The starting design was an antibody Fv directed at a nonstructural protein from Microvirus.

Target sequence: MKVNIYSIRDELAELYGNLFLVNPKVAMRQFGLMQQEMEAADKKDRVIYLMGTFDAETGEIELVHPQAVFKLEREESND

Starting design: VH: EVQLVESGGGLVQPGGSLRLSCAASGFTLSFSVIHWVRQAPGKGLEWVASINTNTGIIYYADSVKGRFTISADTSKNTAYLQMNSLRAEDTAVYYCARELGFGIFYYWGQGTLVTVSS VL: DIQMTQSPSSLSASVGDRVTITCRASQSIKLALAWYQQKPGKAPKLLIYSAIRLRSGVPSRFSGSRSGTDFTLTISSLQPEDFATYYCQQYLSQPLTFGQGTKVEIK

All structures and binding outcomes described here were computed, not measured. Residues are numbered sequentially along each chain.

Heavy-chain Phe102, in CDR-H3, lay against target Ile8 through Asp10, Leu15 through Gly17, and Arg46. Heavy-chain Phe31 covered target Phe20, Val22 and Gln30, while light-chain CDR-L2 faced a stretch containing target Glu39, Asp42 and Asp45. Each variant was compared with the parent sequence, meaning the best design up to that point.

The first variant combined heavy-chain T28S with light-chain A32G. Thr28 had no steady target contact, and Ala32 only grazed target Leu15. The pair was predicted to be neutral and was not kept. Contacts were unchanged, suggesting that neither lost methyl group mattered much.

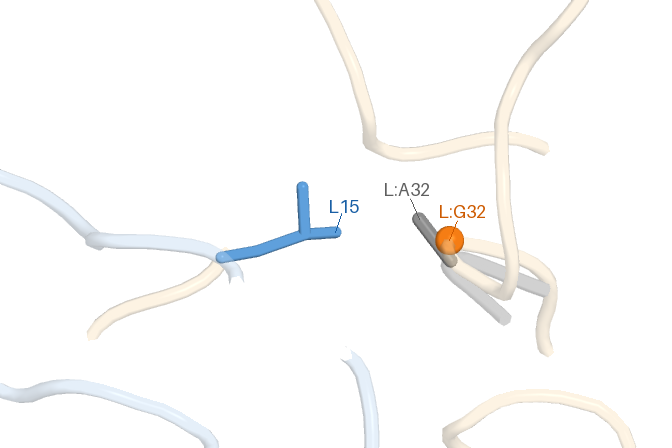
Light-chain A32G beside target Leu15, with the old side chain gray, the new one orange and target residues blue. Here and below, any dashes link polar atoms that lie close in one sampled model; the text follows the consensus of the predictions, so the two can differ.

Heavy-chain N52E/Y106F altered Asn52, which hydrogen-bonded to the backbone of target Leu19, and Tyr106, which rested on target Asp42. This variant was far inferior by the score. It could not be placed reliably on the target, leaving open whether the added charge or the missing hydroxyl was responsible.

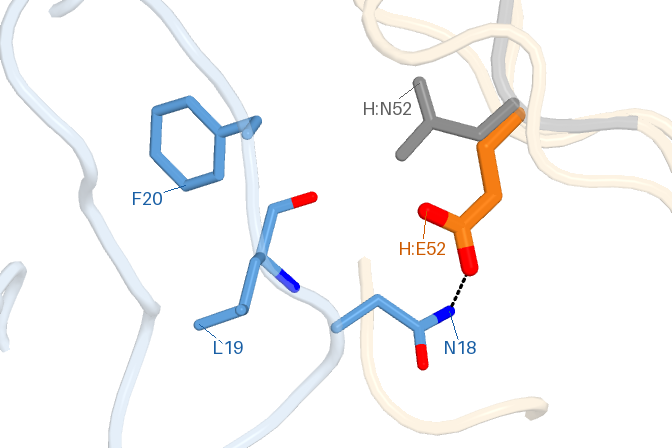
Heavy-chain N52E with target Asn18, Leu19 and Phe20.

In heavy-chain S32Q/G101D, Ser32 had no lasting contact, whereas Gly101 shared a backbone hydrogen bond with target Asn18. The replacements were predicted to destabilize the complex. The binding mode was again uncertain, though a side chain at 101 might disturb that close backbone approach.

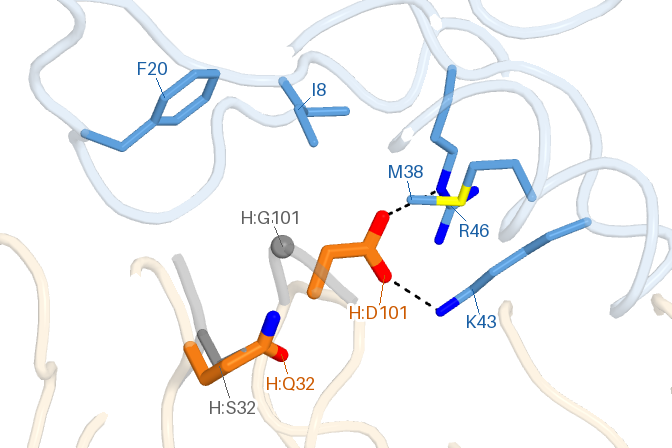
Heavy-chain S32Q/G101D with target Ile8, Phe20, Met38, Lys43 and Arg46.

Light-chain L31A/S56D replaced Leu31, which touched target Leu12 and Ala13, and Ser56, which touched target Glu39. The variant underperformed in silico. Ala31 reached only Ala13, Asp56 met target Ala41, and light-chain Arg55 lost its salt bridge to target Asp42. Reduced hydrophobic contact or added negative charge near an acidic patch could each explain this.

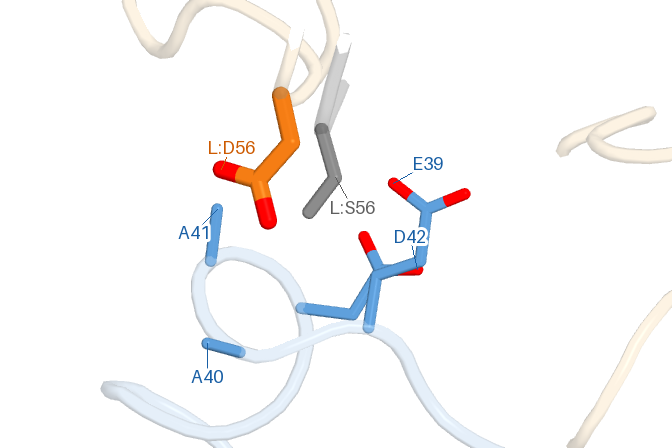
Light-chain S56D with target Glu39, Ala40, Ala41 and Asp42.

Heavy-chain G101D was next paired with light-chain L54M, changing the glycine bonded to target Asn18 and a leucine that brushed target Ala41. The combination was predicted to be deleterious. Met54 made no steady contact. Asp101 formed salt bridges with target Lys43 and Arg46, but its Asn18 bond vanished, as did that between heavy-chain Asn52 and target Leu19. The new charge pairs apparently did not repay those losses.

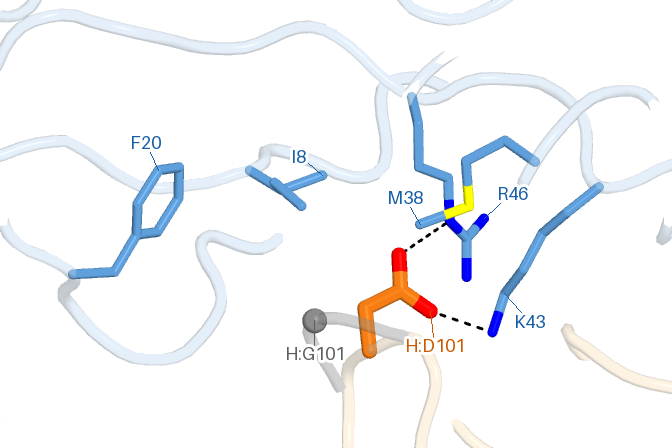
Heavy-chain G101D with target Ile8, Phe20, Met38, Lys43 and Arg46.

Heavy-chain S32K came with light-chain Y49N. Ser32 lacked steady contacts, while the framework residue Tyr49 lay against target Arg46 and hydrogen-bonded to the target's Ala41 backbone. This variant outperformed in silico and became the parent sequence. Asn49 hydrogen-bonded to Arg46, Lys32 skimmed target Phe20 and Gln30, and heavy-chain Phe31 gained contact with target Val26. A compact polar residue may suit this charged surface, but neither replacement was tested alone.

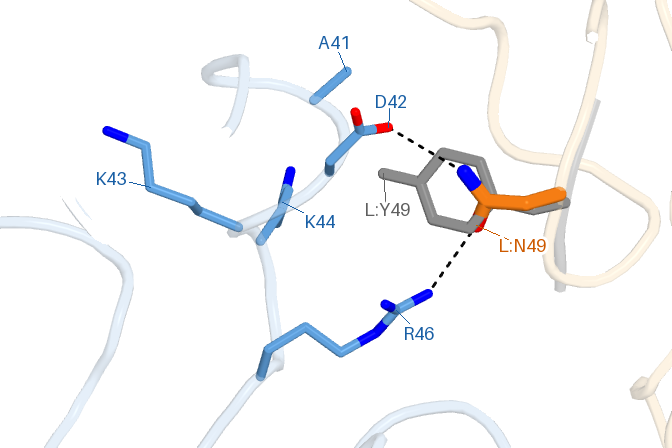
Light-chain Y49N with target Ala41, Asp42, Lys43, Lys44 and Arg46.

Heavy-chain I57V shortened a CDR-H2 residue with no regular target contact. The score was essentially unchanged, and the parent sequence stayed. Val57 also made no contact, which probably explains the indifference.

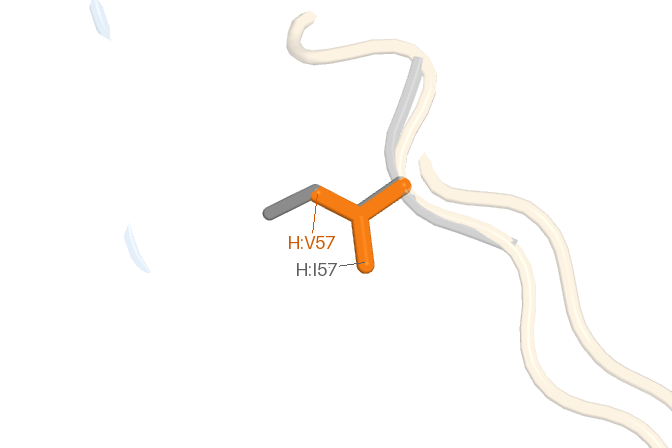
Heavy-chain I57V, with no target residue near enough to draw.

Heavy-chain F102W/Y106V enlarged the ring lying between target Leu15 and Arg46 and removed the ring on target Asp42. The variant was predicted to bind more weakly. Trp102 hydrogen-bonded to the backbones of target Ile8 and Leu15 but lost target Tyr16, and Val106 scarcely reached Asp42. Either loss may have outweighed the new bonds.

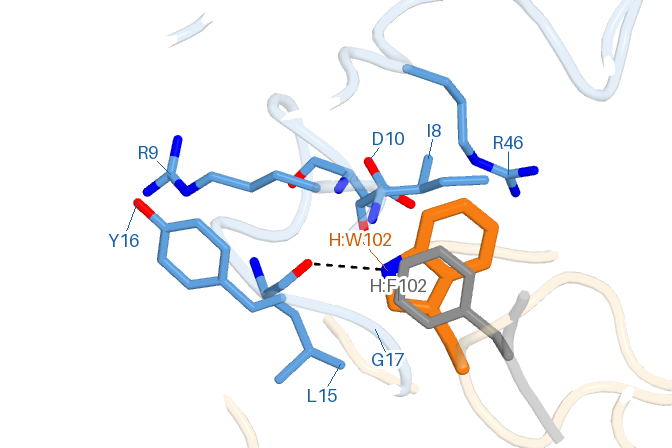
Heavy-chain F102W with target Ile8, Asp10, Leu15, Tyr16 and Arg46.

Light-chain R55K changed an arginine that by now formed salt bridges with target Glu39 and Asp42. It was predicted to stabilize the complex and was carried forward. Lys55 kept only the Glu39 bridge, but Asp42 gained a salt bridge from light-chain Arg53 and a hydrogen bond from heavy-chain Tyr106. The smaller charged group may have let its neighbors engage Asp42.

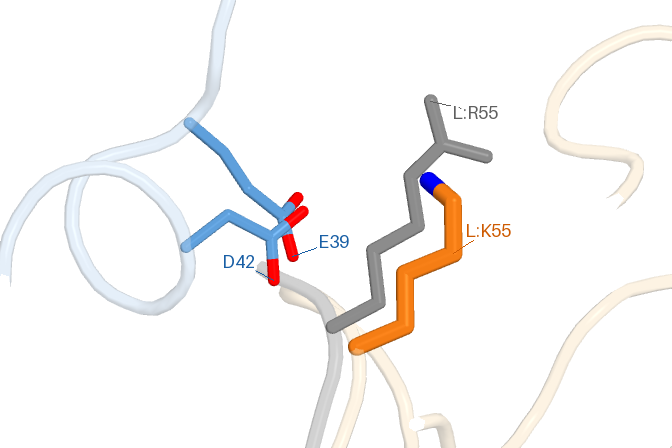
Light-chain R55K with target Glu39 and Asp42.

Light-chain K30S replaced a lysine that, in this parent sequence, lightly touched target Ala13 and Glu14. It was predicted to be strongly deleterious. Ser30 hydrogen-bonded to the Ala13 backbone, while heavy-chain Phe31 lost target Val22 and light-chain Arg53 lost packing against target Ala41 and Asp42. Positive charge near Glu14 may matter, although the local contacts hardly explain so large an effect.

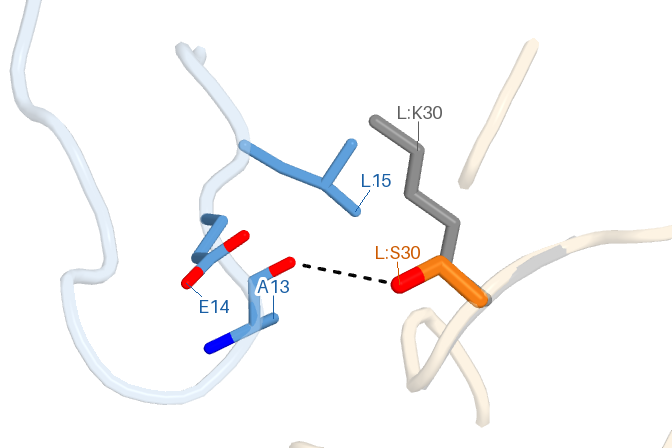
Light-chain K30S with target Ala13, Glu14 and Leu15.

Heavy-chain T28P revisited a threonine with no steady contact. It was predicted to be neutral and was set aside. Pro28 stayed clear of the target, and although heavy-chain Asn54 lost packing against target Phe20, the position seemed tolerant.

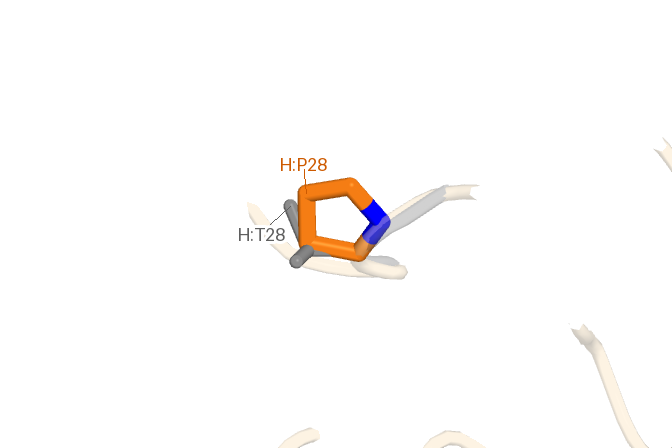
Heavy-chain T28P, with no target residue within drawing range.

Another variant joined heavy-chain G101D to the light-chain reversions N49Y/K55R. Gly101 had bonded to target Asn18, Asn49 to target Asp42 and Arg46, and Lys55 to target Glu39. The result was inferior by the score. Tyr49 still engaged Asp42 and Arg46, but Arg55 only grazed Asp42, and Asp101 traded the Asn18 bond for an Arg46 salt bridge. Every variant with Asp101 had fared worse, implicating it without isolating it.

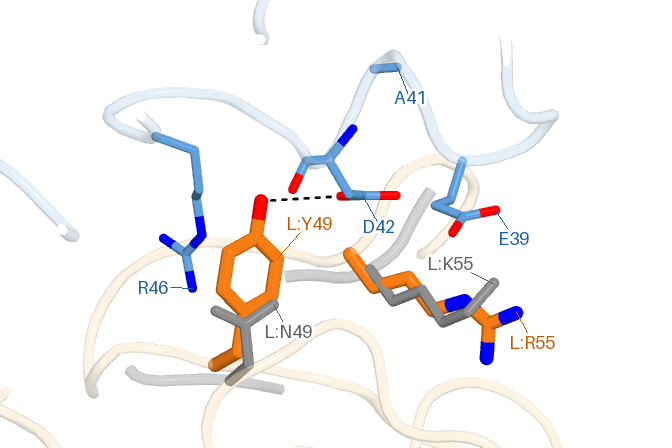
Light-chain N49Y/K55R with target Glu39, Ala41, Asp42 and Arg46.

Heavy-chain N52H/E99S was combined with light-chain Q94Y. Asn52 had hydrogen-bonded to the target's Leu19 backbone and Glu99 to target Asn18, while Gln94 made no steady contact. The variant was predicted to bind more tightly and became the parent sequence. His52 settled against Asn18, and neither Ser99 nor Tyr94 held a contact. Target Glu37 exchanged its salt bridge with heavy-chain Arg98 for one with heavy-chain Lys32, Arg98 bonded to its backbone, and heavy-chain Phe31 reached target Met34. Shedding a negative charge may have helped against this acidic target, but the credit cannot be divided.

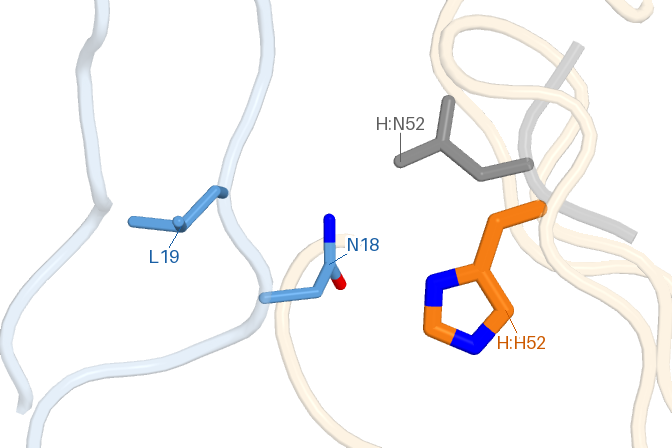
Heavy-chain N52H with target Asn18 and Leu19.

Heavy-chain I104L/Y106V changed Ile104, which brushed target Arg46, and Tyr106, which now lay on target Glu39 and Asp42 and hydrogen-bonded to Asp42 and Arg46. This variant underperformed badly in silico. Leu104 still brushed Arg46, but Val106 only skimmed Asp42, and light-chain Asn49 lost its bond to that residue. Removing the tyrosine plausibly loosened the polar network, though Leu104 may have contributed.

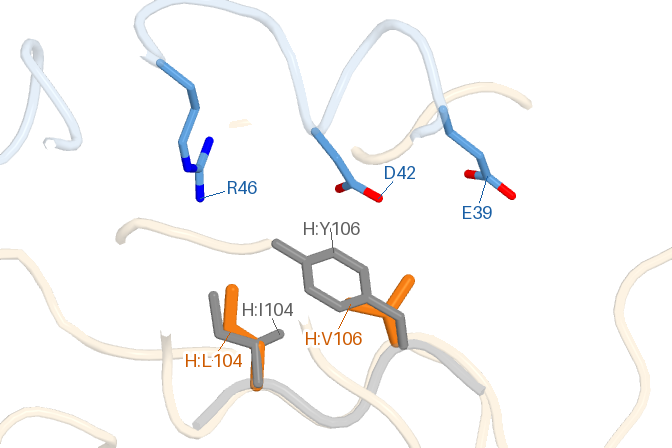
Heavy-chain I104L/Y106V with target Glu39, Asp42 and Arg46.

Heavy-chain I104M changed the isoleucine near target Arg46 on its own. It was predicted to destabilize the complex. Met104 touched Arg46 just as lightly, yet heavy-chain Phe31 lost target Met34 and heavy-chain Arg98 lost its bond to target Glu37. Isoleucine's branched shape may support the CDR-H3 conformation.

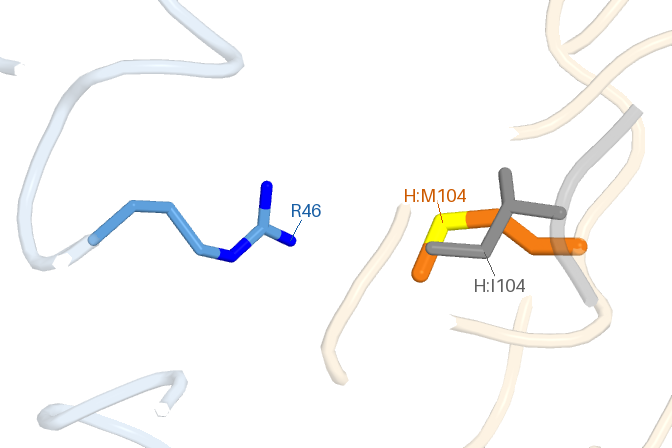
Heavy-chain I104M beside target Arg46.

Heavy-chain T55S trimmed a threonine in glancing contact with target Leu19 and Phe20. It performed about equally in silico and was not adopted. Ser55 still grazed Leu19, so the methyl group seemed dispensable.

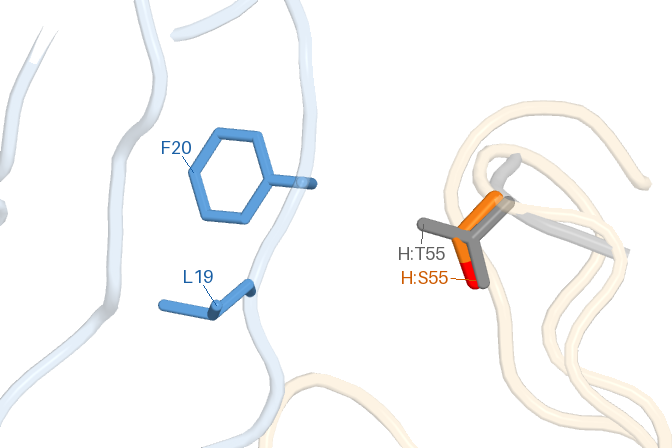
Heavy-chain T55S with target Leu19 and Phe20.

Heavy-chain T55W put a large ring at the same lightly touching position. The variant was predicted to bind more weakly. Trp55 spread over target Leu19, Phe20 and Leu21, so the contacts do not explain the decline. The loop may simply prefer a small polar residue.

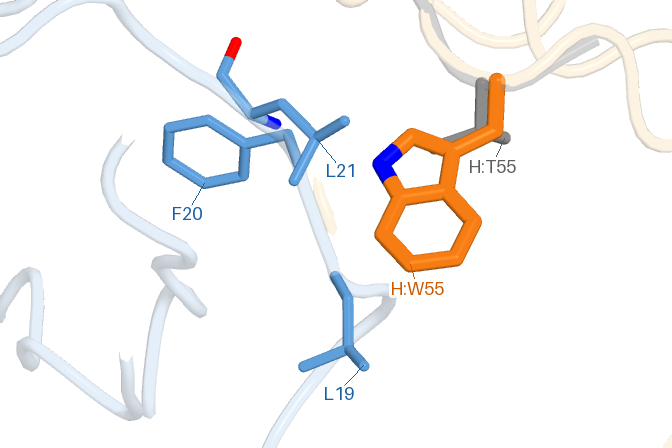
Heavy-chain T55W with target Leu19, Phe20 and Leu21.

Heavy-chain T55I/R98K altered that threonine along with the arginine bonded to the target's Glu37 backbone. The pair was inferior by the score. Ile55 pressed against target Leu19, Lys98 scarcely reached Glu37, and heavy-chain Tyr106 and light-chain Lys55 lost packing against target Glu39. Either the lost hydrogen bond or a more hydrophobic residue at heavy-chain position 55 could be responsible.

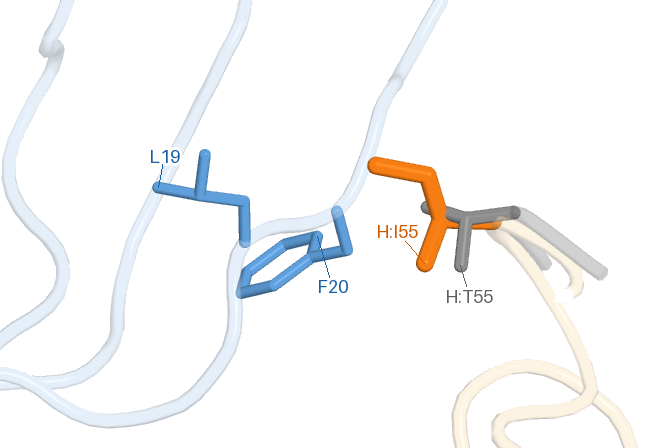
Heavy-chain T55I with target Leu19 and Phe20.

The best design overall carried heavy-chain S32K/N52H/E99S and light-chain Y49N/R55K/Q94Y. It was far superior to the starting design by the score, and its interface was predicted with confidence.

Final design: VH: EVQLVESGGGLVQPGGSLRLSCAASGFTLSFKVIHWVRQAPGKGLEWVASIHTNTGIIYYADSVKGRFTISADTSKNTAYLQMNSLRAEDTAVYYCARSLGFGIFYYWGQGTLVTVSS VL: DIQMTQSPSSLSASVGDRVTITCRASQSIKLALAWYQQKPGKAPKLLINSAIRLKSGVPSRFSGSRSGTDFTLTISSLQPEDFATYYCQQYLSYPLTFGQGTKVEIK

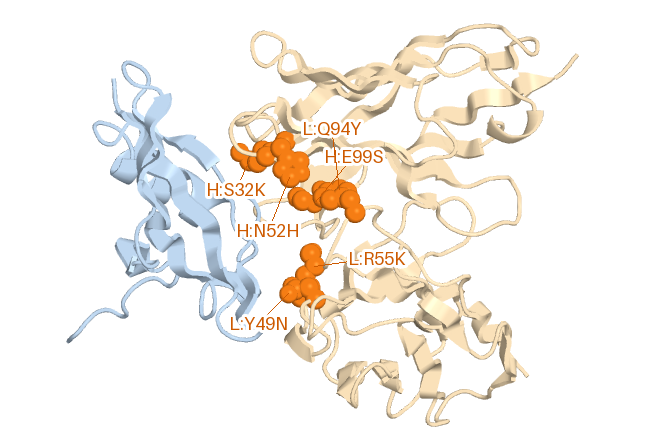
The final complex, with the target pale blue, the binder pale orange and side chains that differ from the start as orange spheres.

Against this target, the predictions favor aromatic anchors in the heavy chain: Phe31 on target Phe20, Val22, Gln30 and Met34, Phe102 between target Leu15 and Arg46, and Tyr106 hydrogen-bonding to target Asp42 and Arg46. They favor heavy-chain Gly101 and His52 beside target Asn18, with Ile104 retained in CDR-H3. The target's acidic residues appear to want positive or polar partners: heavy-chain Lys32 and Arg98 at Glu37, and light-chain Asn49, Arg53, Lys55 and Ser56 around Glu39, Asp42 and Asp45. Light-chain Lys30 near target Glu14 and Leu31 on target Leu12 also look worth keeping.

The predictions argue against bulk at heavy-chain position 55 and, on evidence from combined replacements only, against acidic residues at heavy-chain 52 and 101 or light-chain 56. Extra contacts alone were a poor guide, since several variants gained them and still fared worse.